Substitutions in a nanobody against an HTH arsR-type domain-containing protein

The target was an HTH arsR-type domain-containing protein from the Bacteroidota/Chlorobiota group.

Target sequence: MNSDKILFKLHAEVCNSMGHPIRLETVHLLKEAELSFSEIAELIGVGKSTLARHLSLMVSNGIIIQRKEGVNVYYKIASPKITTACALMREVLIERLKSNIDIIPNVD

Starting nanobody, numbered sequentially along the chain: EVQLVESGGGLVQPGGSLRLSCAASGSLSSNGRMAWYRQAPGKGRELVAGISSLGTTEYADSVKGRFTISRDNAKNTLYLQMNSLRPEDTAVYYCAFIEYDLERRELIDYWGQGTLVTVSS

This is the structural model for those sequences.
């Protein structure tokens, strides 16, 4: 059995679970605090049904941890390594954009 | 500890344009969402447009295609470009900043004083 092959498949699933603006914004929000479902929805400004689908995917892929307390549901980042990885990818993007400022049309 | 000052309101003819600005000052968190609300006489306050800390926008159906929200994080300023204005857009427009307060462990909202927009011939 090739453990590296299995690990690459699982790794790709984790990366895919973060590959959406709403899910990336959720990681950003959970960086410093555990937040309820309604708090996340309010801070992003998205509908509850849309957010529920995104959070469910992130929970199933181990990106965030769901905790129920009475009628409220709370979420926290599963590991600070996740927020670090997202921050590094954001830095790579920003470095690219700074190097190619003339490529971004209608910046004026 | 967050202060919001709106400007840019006024009287405009139907079909005209206005640009509202909101200058934010104080200790703004990096996770805060900014938004424009409006309140017409005799009606409740309603969301017009919102923009999250990372740029996700939301618009009321009544203003989609006519209004554009943007924010300048370097200047801590929120904008609302209002085109093709209609009499039903007449309202006091409020700037809001909504953030999660880590110390209180809850959402805190801050509001400006409002700026009047009147659309009339």
């Amino acid at each position: 059995m090739n453990s590296d092959k299995i690990l690459f498949k699982l790794h790709a699933e984790v990366c895919n679970s973060m590959g959406h603006p709403i899910r990336l914004e959720t990681v950003h929000l959970l960086k410093e605090a555990e937040l309820s479902f309604s708090e996340i929805a309010e801070l992003i400004g998205v509908g509850k049904s849309t957010l529920a689908r995104h959070l469910s995917l992130m929970v199933s892929n181990g990106i965030i941890i769901q905790r129920k307390e009475g009628v409220n549901v709370y979420y926290k980042i599963a590991s600070p390594k996740i927020t670090t990885a997202c921050a590094l990818m954001r830095e790579v993007l920003i470095e690219r954009l700074k190097s190619n400022i003339d490529i971004i049309p209608n910046v004026d | 500890e967050v202060q919001l000052v709106e400007s840019g309101g006024g009287l405009v003819q139907p079909g005209g344009s206005l640009r509202l600005s909101c200058a934010a000052s104080g200790s703004l968190s990096s996770n805060g969402r900014m938004a424009w609300y409006r309140q017409a006489p005799g009606k409740g306050r309603e969301l017009v447009a919102g923009i999250s800390s990372l740029g996700t926008t939301e618009y009321a159906d009544s203003v989609k295609g006519r209004f554009t929200i943007s924010r300048d994080n370097a200047k801590n300023t929120l904008y609302l470009q209002m085109n093709s204005l209609r009499p039903e857009d007449t309202a006091v427009y409020y700037c809001a900043f909504i953030e999660y307060d880590l110390e209180r462990r809850e959402l805190i909202d801050y509001w400006g004083q409002g700026t009047l927009v009147t659309v009339s011939s």

All structures and binding outcomes here were predicted, and none was tested by experiment.

The first variant had tyrosine in place of both Glu58 in CDR2, which lay against target Gly45, and Leu107 in CDR3, which rested on target Glu39, Glu42 and Leu43. It was predicted to bind far more loosely than the starting sequence, which remained the working design. No reliable pose emerged. Either ring may have been too bulky.

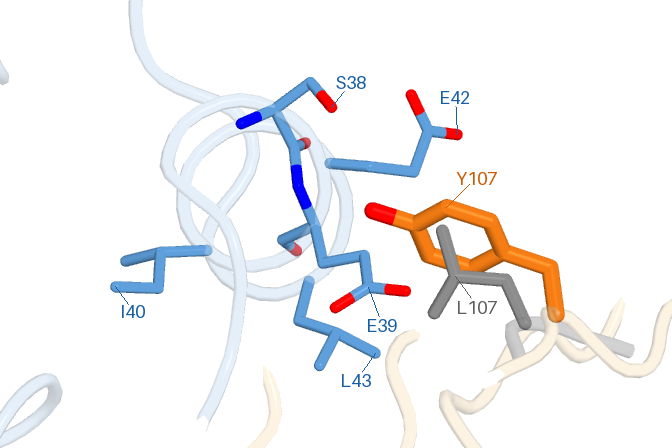
Tyrosine (orange) in place of Leu107 (gray), laid onto the earlier pose, with target Glu39, Glu42 and Leu43 among the residues in blue. Throughout, dashed lines are the polar contacts of just the one model drawn; the text counts only contacts that most of the models share.

Next came asparagine in place of Ser52 and lysine in place of Leu54, both in CDR2. The serine hydrogen-bonded to target Glu25 and touched Ile44, while the leucine met target Glu25 and His28. Computed binding was much weaker, with no dependable pose. A disrupted hydrogen bond or lost nonpolar packing could each have been responsible.

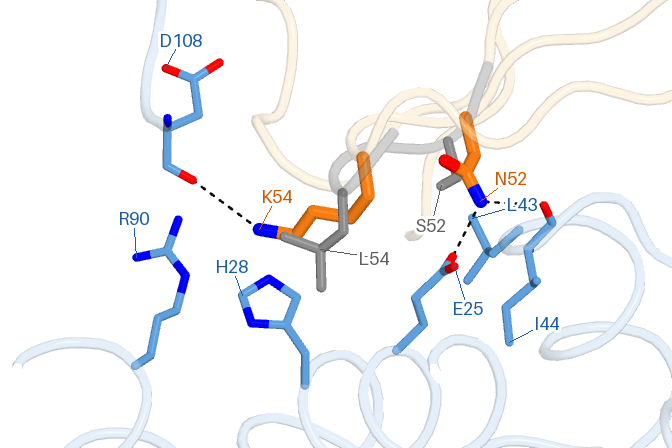
Asparagine in place of Ser52 and lysine in place of Leu54, with target Glu25, His28, Leu43 and Ile44.

Glycine in place of Leu107 removed the side chain covering target Glu39, Glu42 and Leu43. This variant showed far poorer predicted binding and could not be placed with confidence. The leucine's packing was probably needed, though glycine may also have loosened the loop.

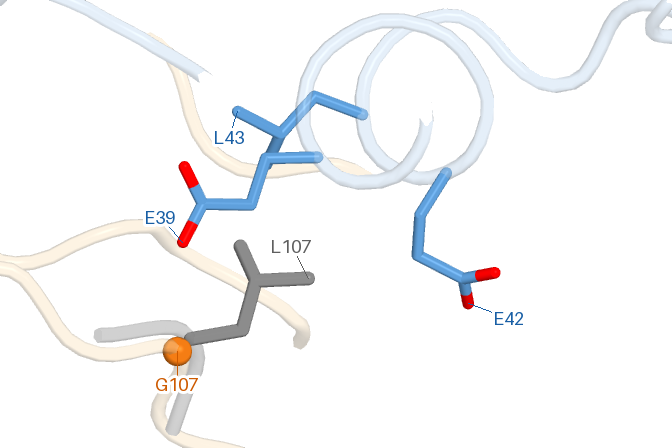
Glycine in place of Leu107, laid onto the earlier pose, with target Glu39, Glu42 and Leu43.

Proline in place of Arg33 changed a CDR1 residue that formed a salt bridge with target Glu42 and touched Leu43 and Gly45. It sharply weakened predicted affinity, leaving no credible pose. Proline lacks arginine's reach and charge, and may have strained the backbone.

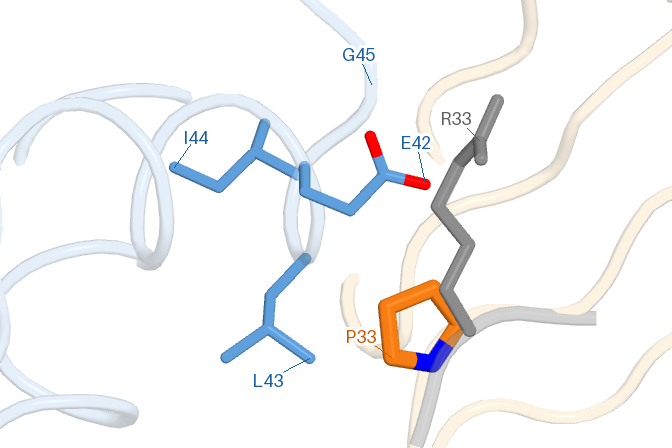
Proline in place of Arg33, laid onto the earlier pose, with target Glu42, Leu43 and Gly45.

Aspartate in place of Ser30 altered a CDR1 residue that only grazed target His28. Predicted binding was on par with the working design, which was retained. Asp30 made a backbone hydrogen bond to target His28 and a salt bridge with Lys31, and binder Leu102 reached target Ala33. The cost of shedding water from the charges may have offset these gains.

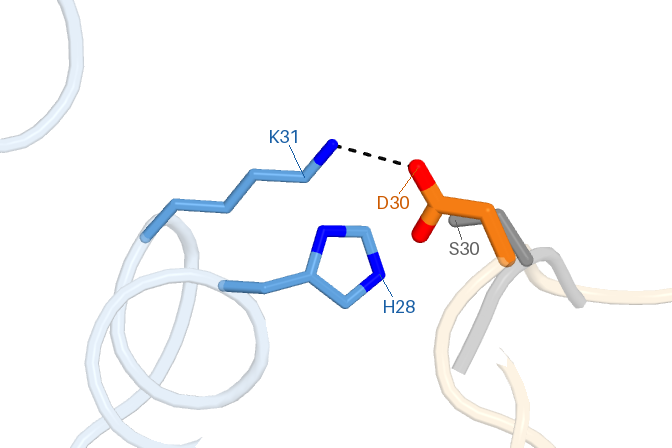
Aspartate in place of Ser30, with target His28 and Lys31.

Alanine in place of Ser53 removed a hydroxyl from a CDR2 residue in faint contact with target Glu25 and His28. Computed binding was tighter, and this became the working design. Ala53 merely brushed Glu25, so the contacts did not explain the gain.

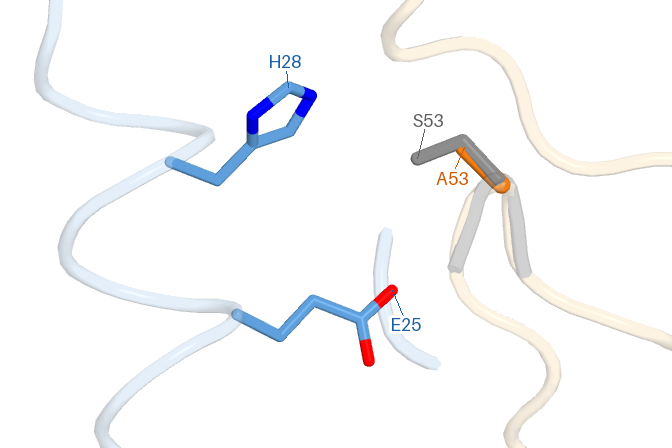
Alanine in place of Ser53, with target Glu25 and His28.

The next variant combined tyrosine in place of Ser52, the hydrogen-bond partner of target Glu25, with serine in place of Leu107, which lay on target Glu39, Glu42 and Leu43. It showed much poorer modelled binding and no trustworthy pose. Crowding at position 52 and lost packing at 107 were both plausible causes.

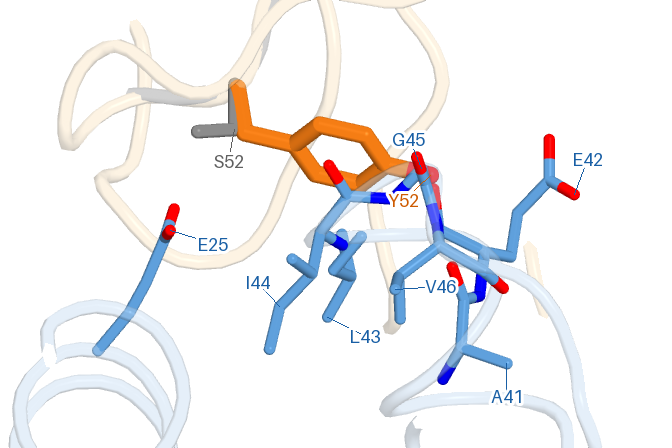
Tyrosine in place of Ser52, laid onto the earlier pose, with target Glu25 and Ile44 and neighboring residues.

Tyrosine in place of Arg33 put a ring where the arginine had paired with target Glu42 and touched Leu43 and Gly45. Predicted affinity fell steeply, and the pose was uncertain. Taken with proline, this suggested that the site favored a long, flexible, positive side chain.

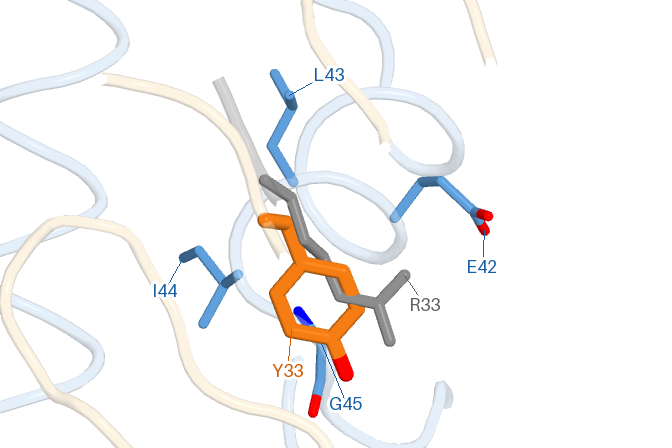
Tyrosine in place of Arg33, with target Glu42, Leu43 and Gly45.

Isoleucine in place of Thr56 changed a CDR2 residue that hydrogen-bonded to target Glu25 and touched Ile44. The variant was predicted to bind more tightly and became the working design. Ile56 lost that bond but nestled against target Pro21, Ile22, Glu25 and Ile44. Binder Ser30 and Ala53 gained backbone hydrogen bonds to target His28 and Glu25 respectively, while Arg33 lost its salt bridge. Covering this largely nonpolar patch probably outweighed the losses.

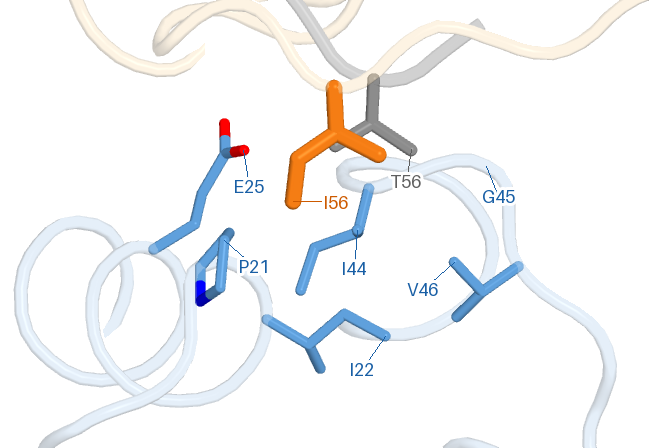
Isoleucine in place of Thr56, with target Pro21, Ile22, Glu25 and Ile44.

Tyrosine in place of Ile98 enlarged a CDR3 residue that skimmed target Glu42 and Leu43. Computed binding was far weaker. Tyr98 pressed against Glu42 but no longer met Leu43, and the ring may have been too large for the space.

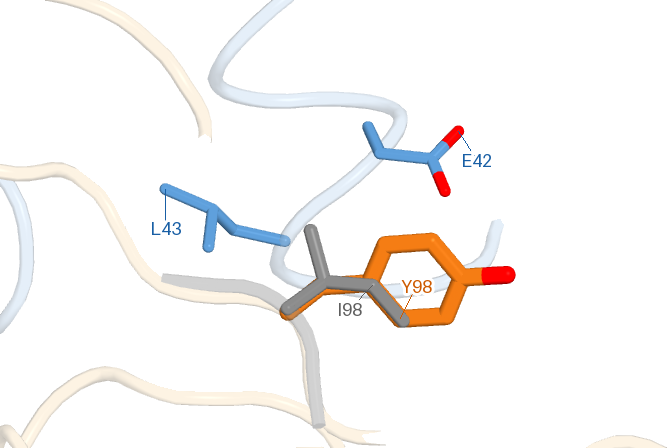
Tyrosine in place of Ile98, with target Glu42 and Leu43.

Threonine in place of Glu58 removed a charge from a residue that by then only brushed target Gly45. This variant showed essentially unchanged predicted binding and was set aside. Thr58 made the same faint contact, suggesting that the charge mattered little.

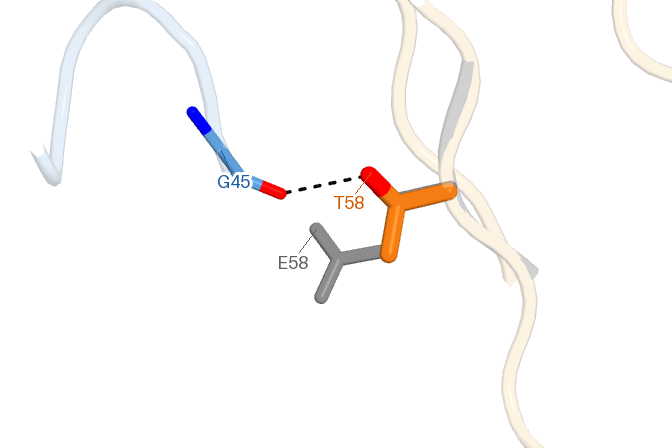
Threonine in place of Glu58, with target Gly45.

Aspartate in place of Ser30 was then paired with threonine in place of Asn31 in CDR1. The serine had a backbone hydrogen bond to target His28, and the asparagine lightly touched target His28, Leu29 and Leu43. The pair improved predicted affinity and joined the working design. Asp30 kept the bond and added a salt bridge with target Lys31, while Thr31 settled against His28 and Leu29. Aspartate alone had made little difference earlier, but threonine was never tried alone, so neither could be given the credit.

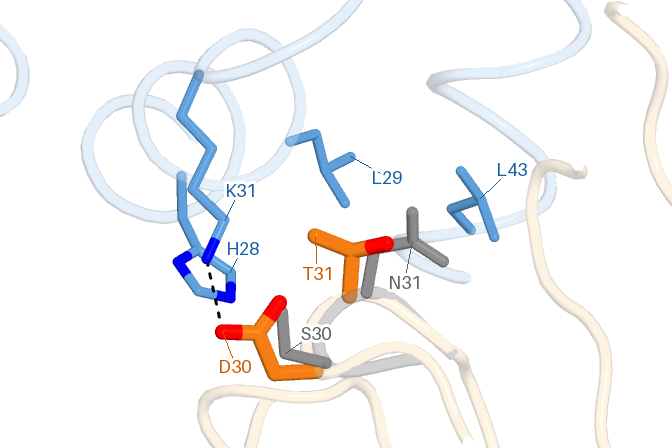
Aspartate in place of Ser30 and threonine in place of Asn31, with target His28, Leu29 and Lys31.

Leucine in place of Ile98 reshaped the side chain that skimmed target Glu42 and Leu43. Predicted binding matched that of the working design, which stood. Leu98 sat more firmly against both residues, so a similarly sized aliphatic group seemed to fit without adding much.

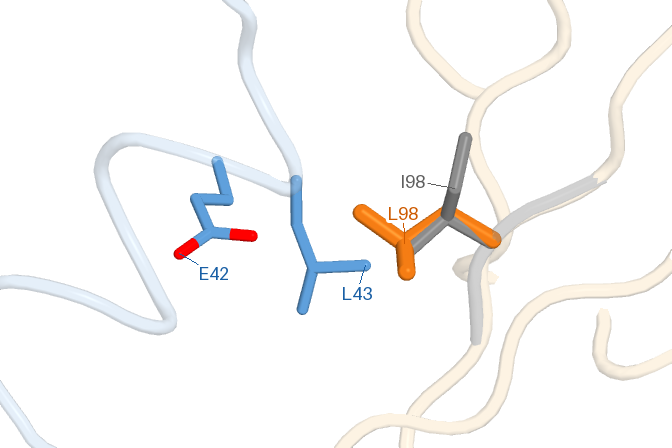
Leucine in place of Ile98, with target Glu42 and Leu43.

Another variant had asparagine in place of Glu58, which now rested on target Gly45, and valine in place of Ile108, a CDR3 residue with no consistent target contact. Computed binding was about the same, and neither substitution was kept. Asn58 only grazed Gly45, Val108 still had no steady partner, and binder Arg33 regained its salt bridge with target Glu42. These small shifts may have cancelled.

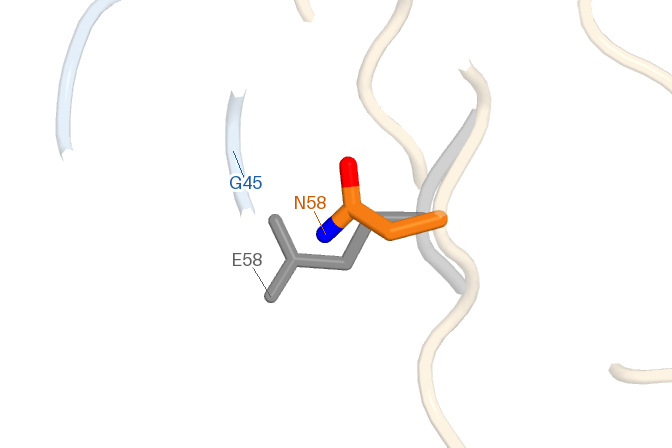
Asparagine in place of Glu58, with target Gly45.

Asparagine in place of Glu58, beside target Gly45, was also tried alone. This variant showed no real change in predicted binding and was not adopted. The lighter Gly45 contact and restored Arg33 salt bridge recurred, so neither required the valine. Evidently that bridge alone did not ensure a gain.

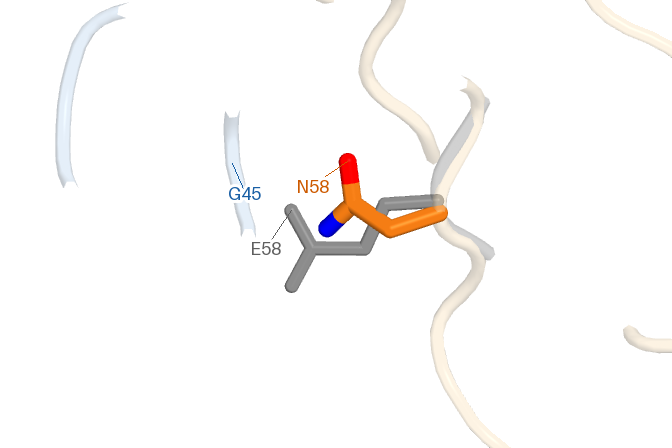
Asparagine alone in place of Glu58, with target Gly45.

Aspartate in place of Thr31 put a charge where the binder leaned on target His28 and Leu29. It weakened predicted affinity. Asp31 kept the Leu29 contact but lost His28, and a carboxylate probably suited the leucine's surface less well than threonine's methyl group had.

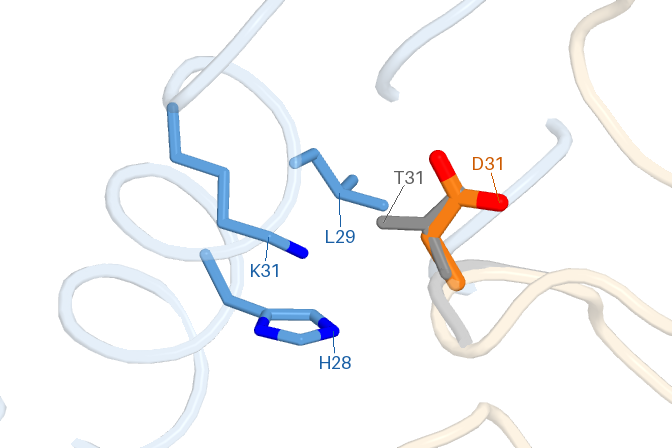
Aspartate in place of Thr31, with target His28 and Leu29.

Glycine in place of Ala53 trimmed a residue whose backbone hydrogen-bonded to target Glu25. The variant was predicted to bind more loosely. The bond survived and binder Asp30 gained packing against target His28, so the contacts did not account for the loss. Alanine may have supported the loop's shape better than either glycine or serine.

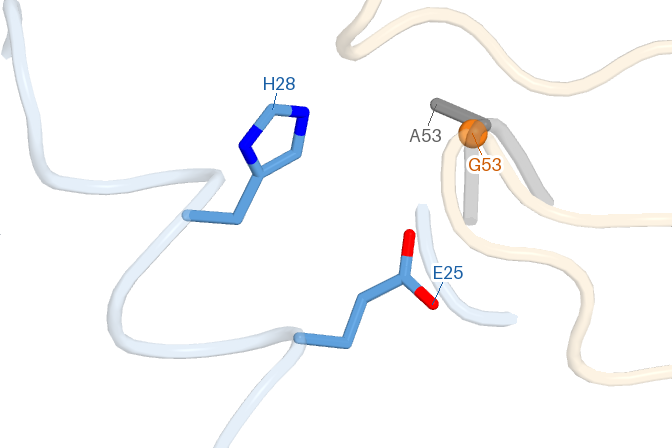
Glycine in place of Ala53, with target Glu25 and His28.

Aspartate in place of Glu58 shortened the side chain resting on target Gly45. Computed binding was essentially unaltered, and the working design stayed. Asp58 kept that contact while binder Arg33 lost its own with Gly45, again suggesting a tolerant position.

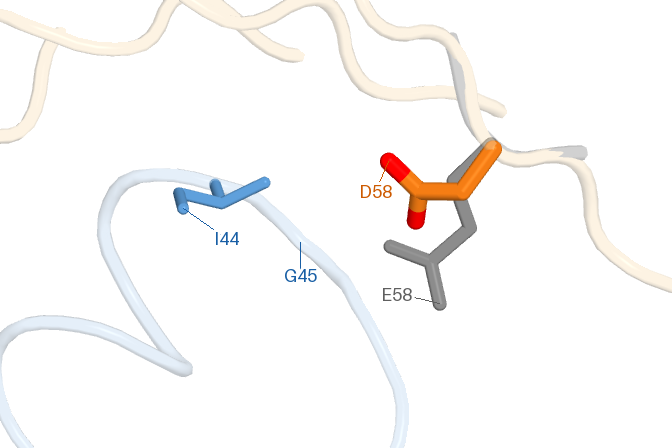
Aspartate in place of Glu58, with target Ile44 and Gly45.

The best design carried Asp30, Thr31, Ala53 and Ile56. It had a confidently modelled interface and was predicted to bind far better than the starting nanobody.

Final sequence: EVQLVESGGGLVQPGGSLRLSCAASGSLSDTGRMAWYRQAPGKGRELVAGISALGITEYADSVKGRFTISRDNAKNTLYLQMNSLRPEDTAVYYCAFIEYDLERRELIDYWGQGTLVTVSS

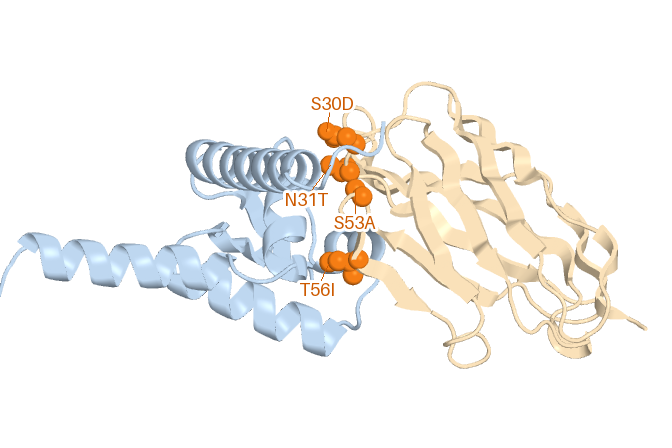
The final complex, with the target pale blue, the binder pale orange and the substituted side chains as orange spheres.

The predictions favored a binder that covered two helical stretches of the target, Pro21 to Lys31 and Glu39 to Ile44. In CDR2, they favored nonpolar Ile56 against target Pro21, Ile22 and Ile44, with small Ser52, the Ala53 backbone and Leu54 gathered around target Glu25. In CDR1, they favored Asp30 and Thr31 together along target His28, Leu29 and Lys31, and long Arg33 over target Leu43 and Gly45, even without its salt bridge. In CDR3, aliphatic Leu107 covered target Glu39, Glu42 and Leu43, while Tyr100, never varied, lay against target Ala33, Leu35 and Glu39.

Binder position 58 accepted several polar side chains, and position 98 accepted isoleucine or leucine. The predictions disfavored proline or tyrosine at 33, tyrosine at 98, aspartate at 31, and glycine at 53 or 107. Every variant altering Ser52 or Leu54 also fared much worse, although those substitutions were only tried in pairs.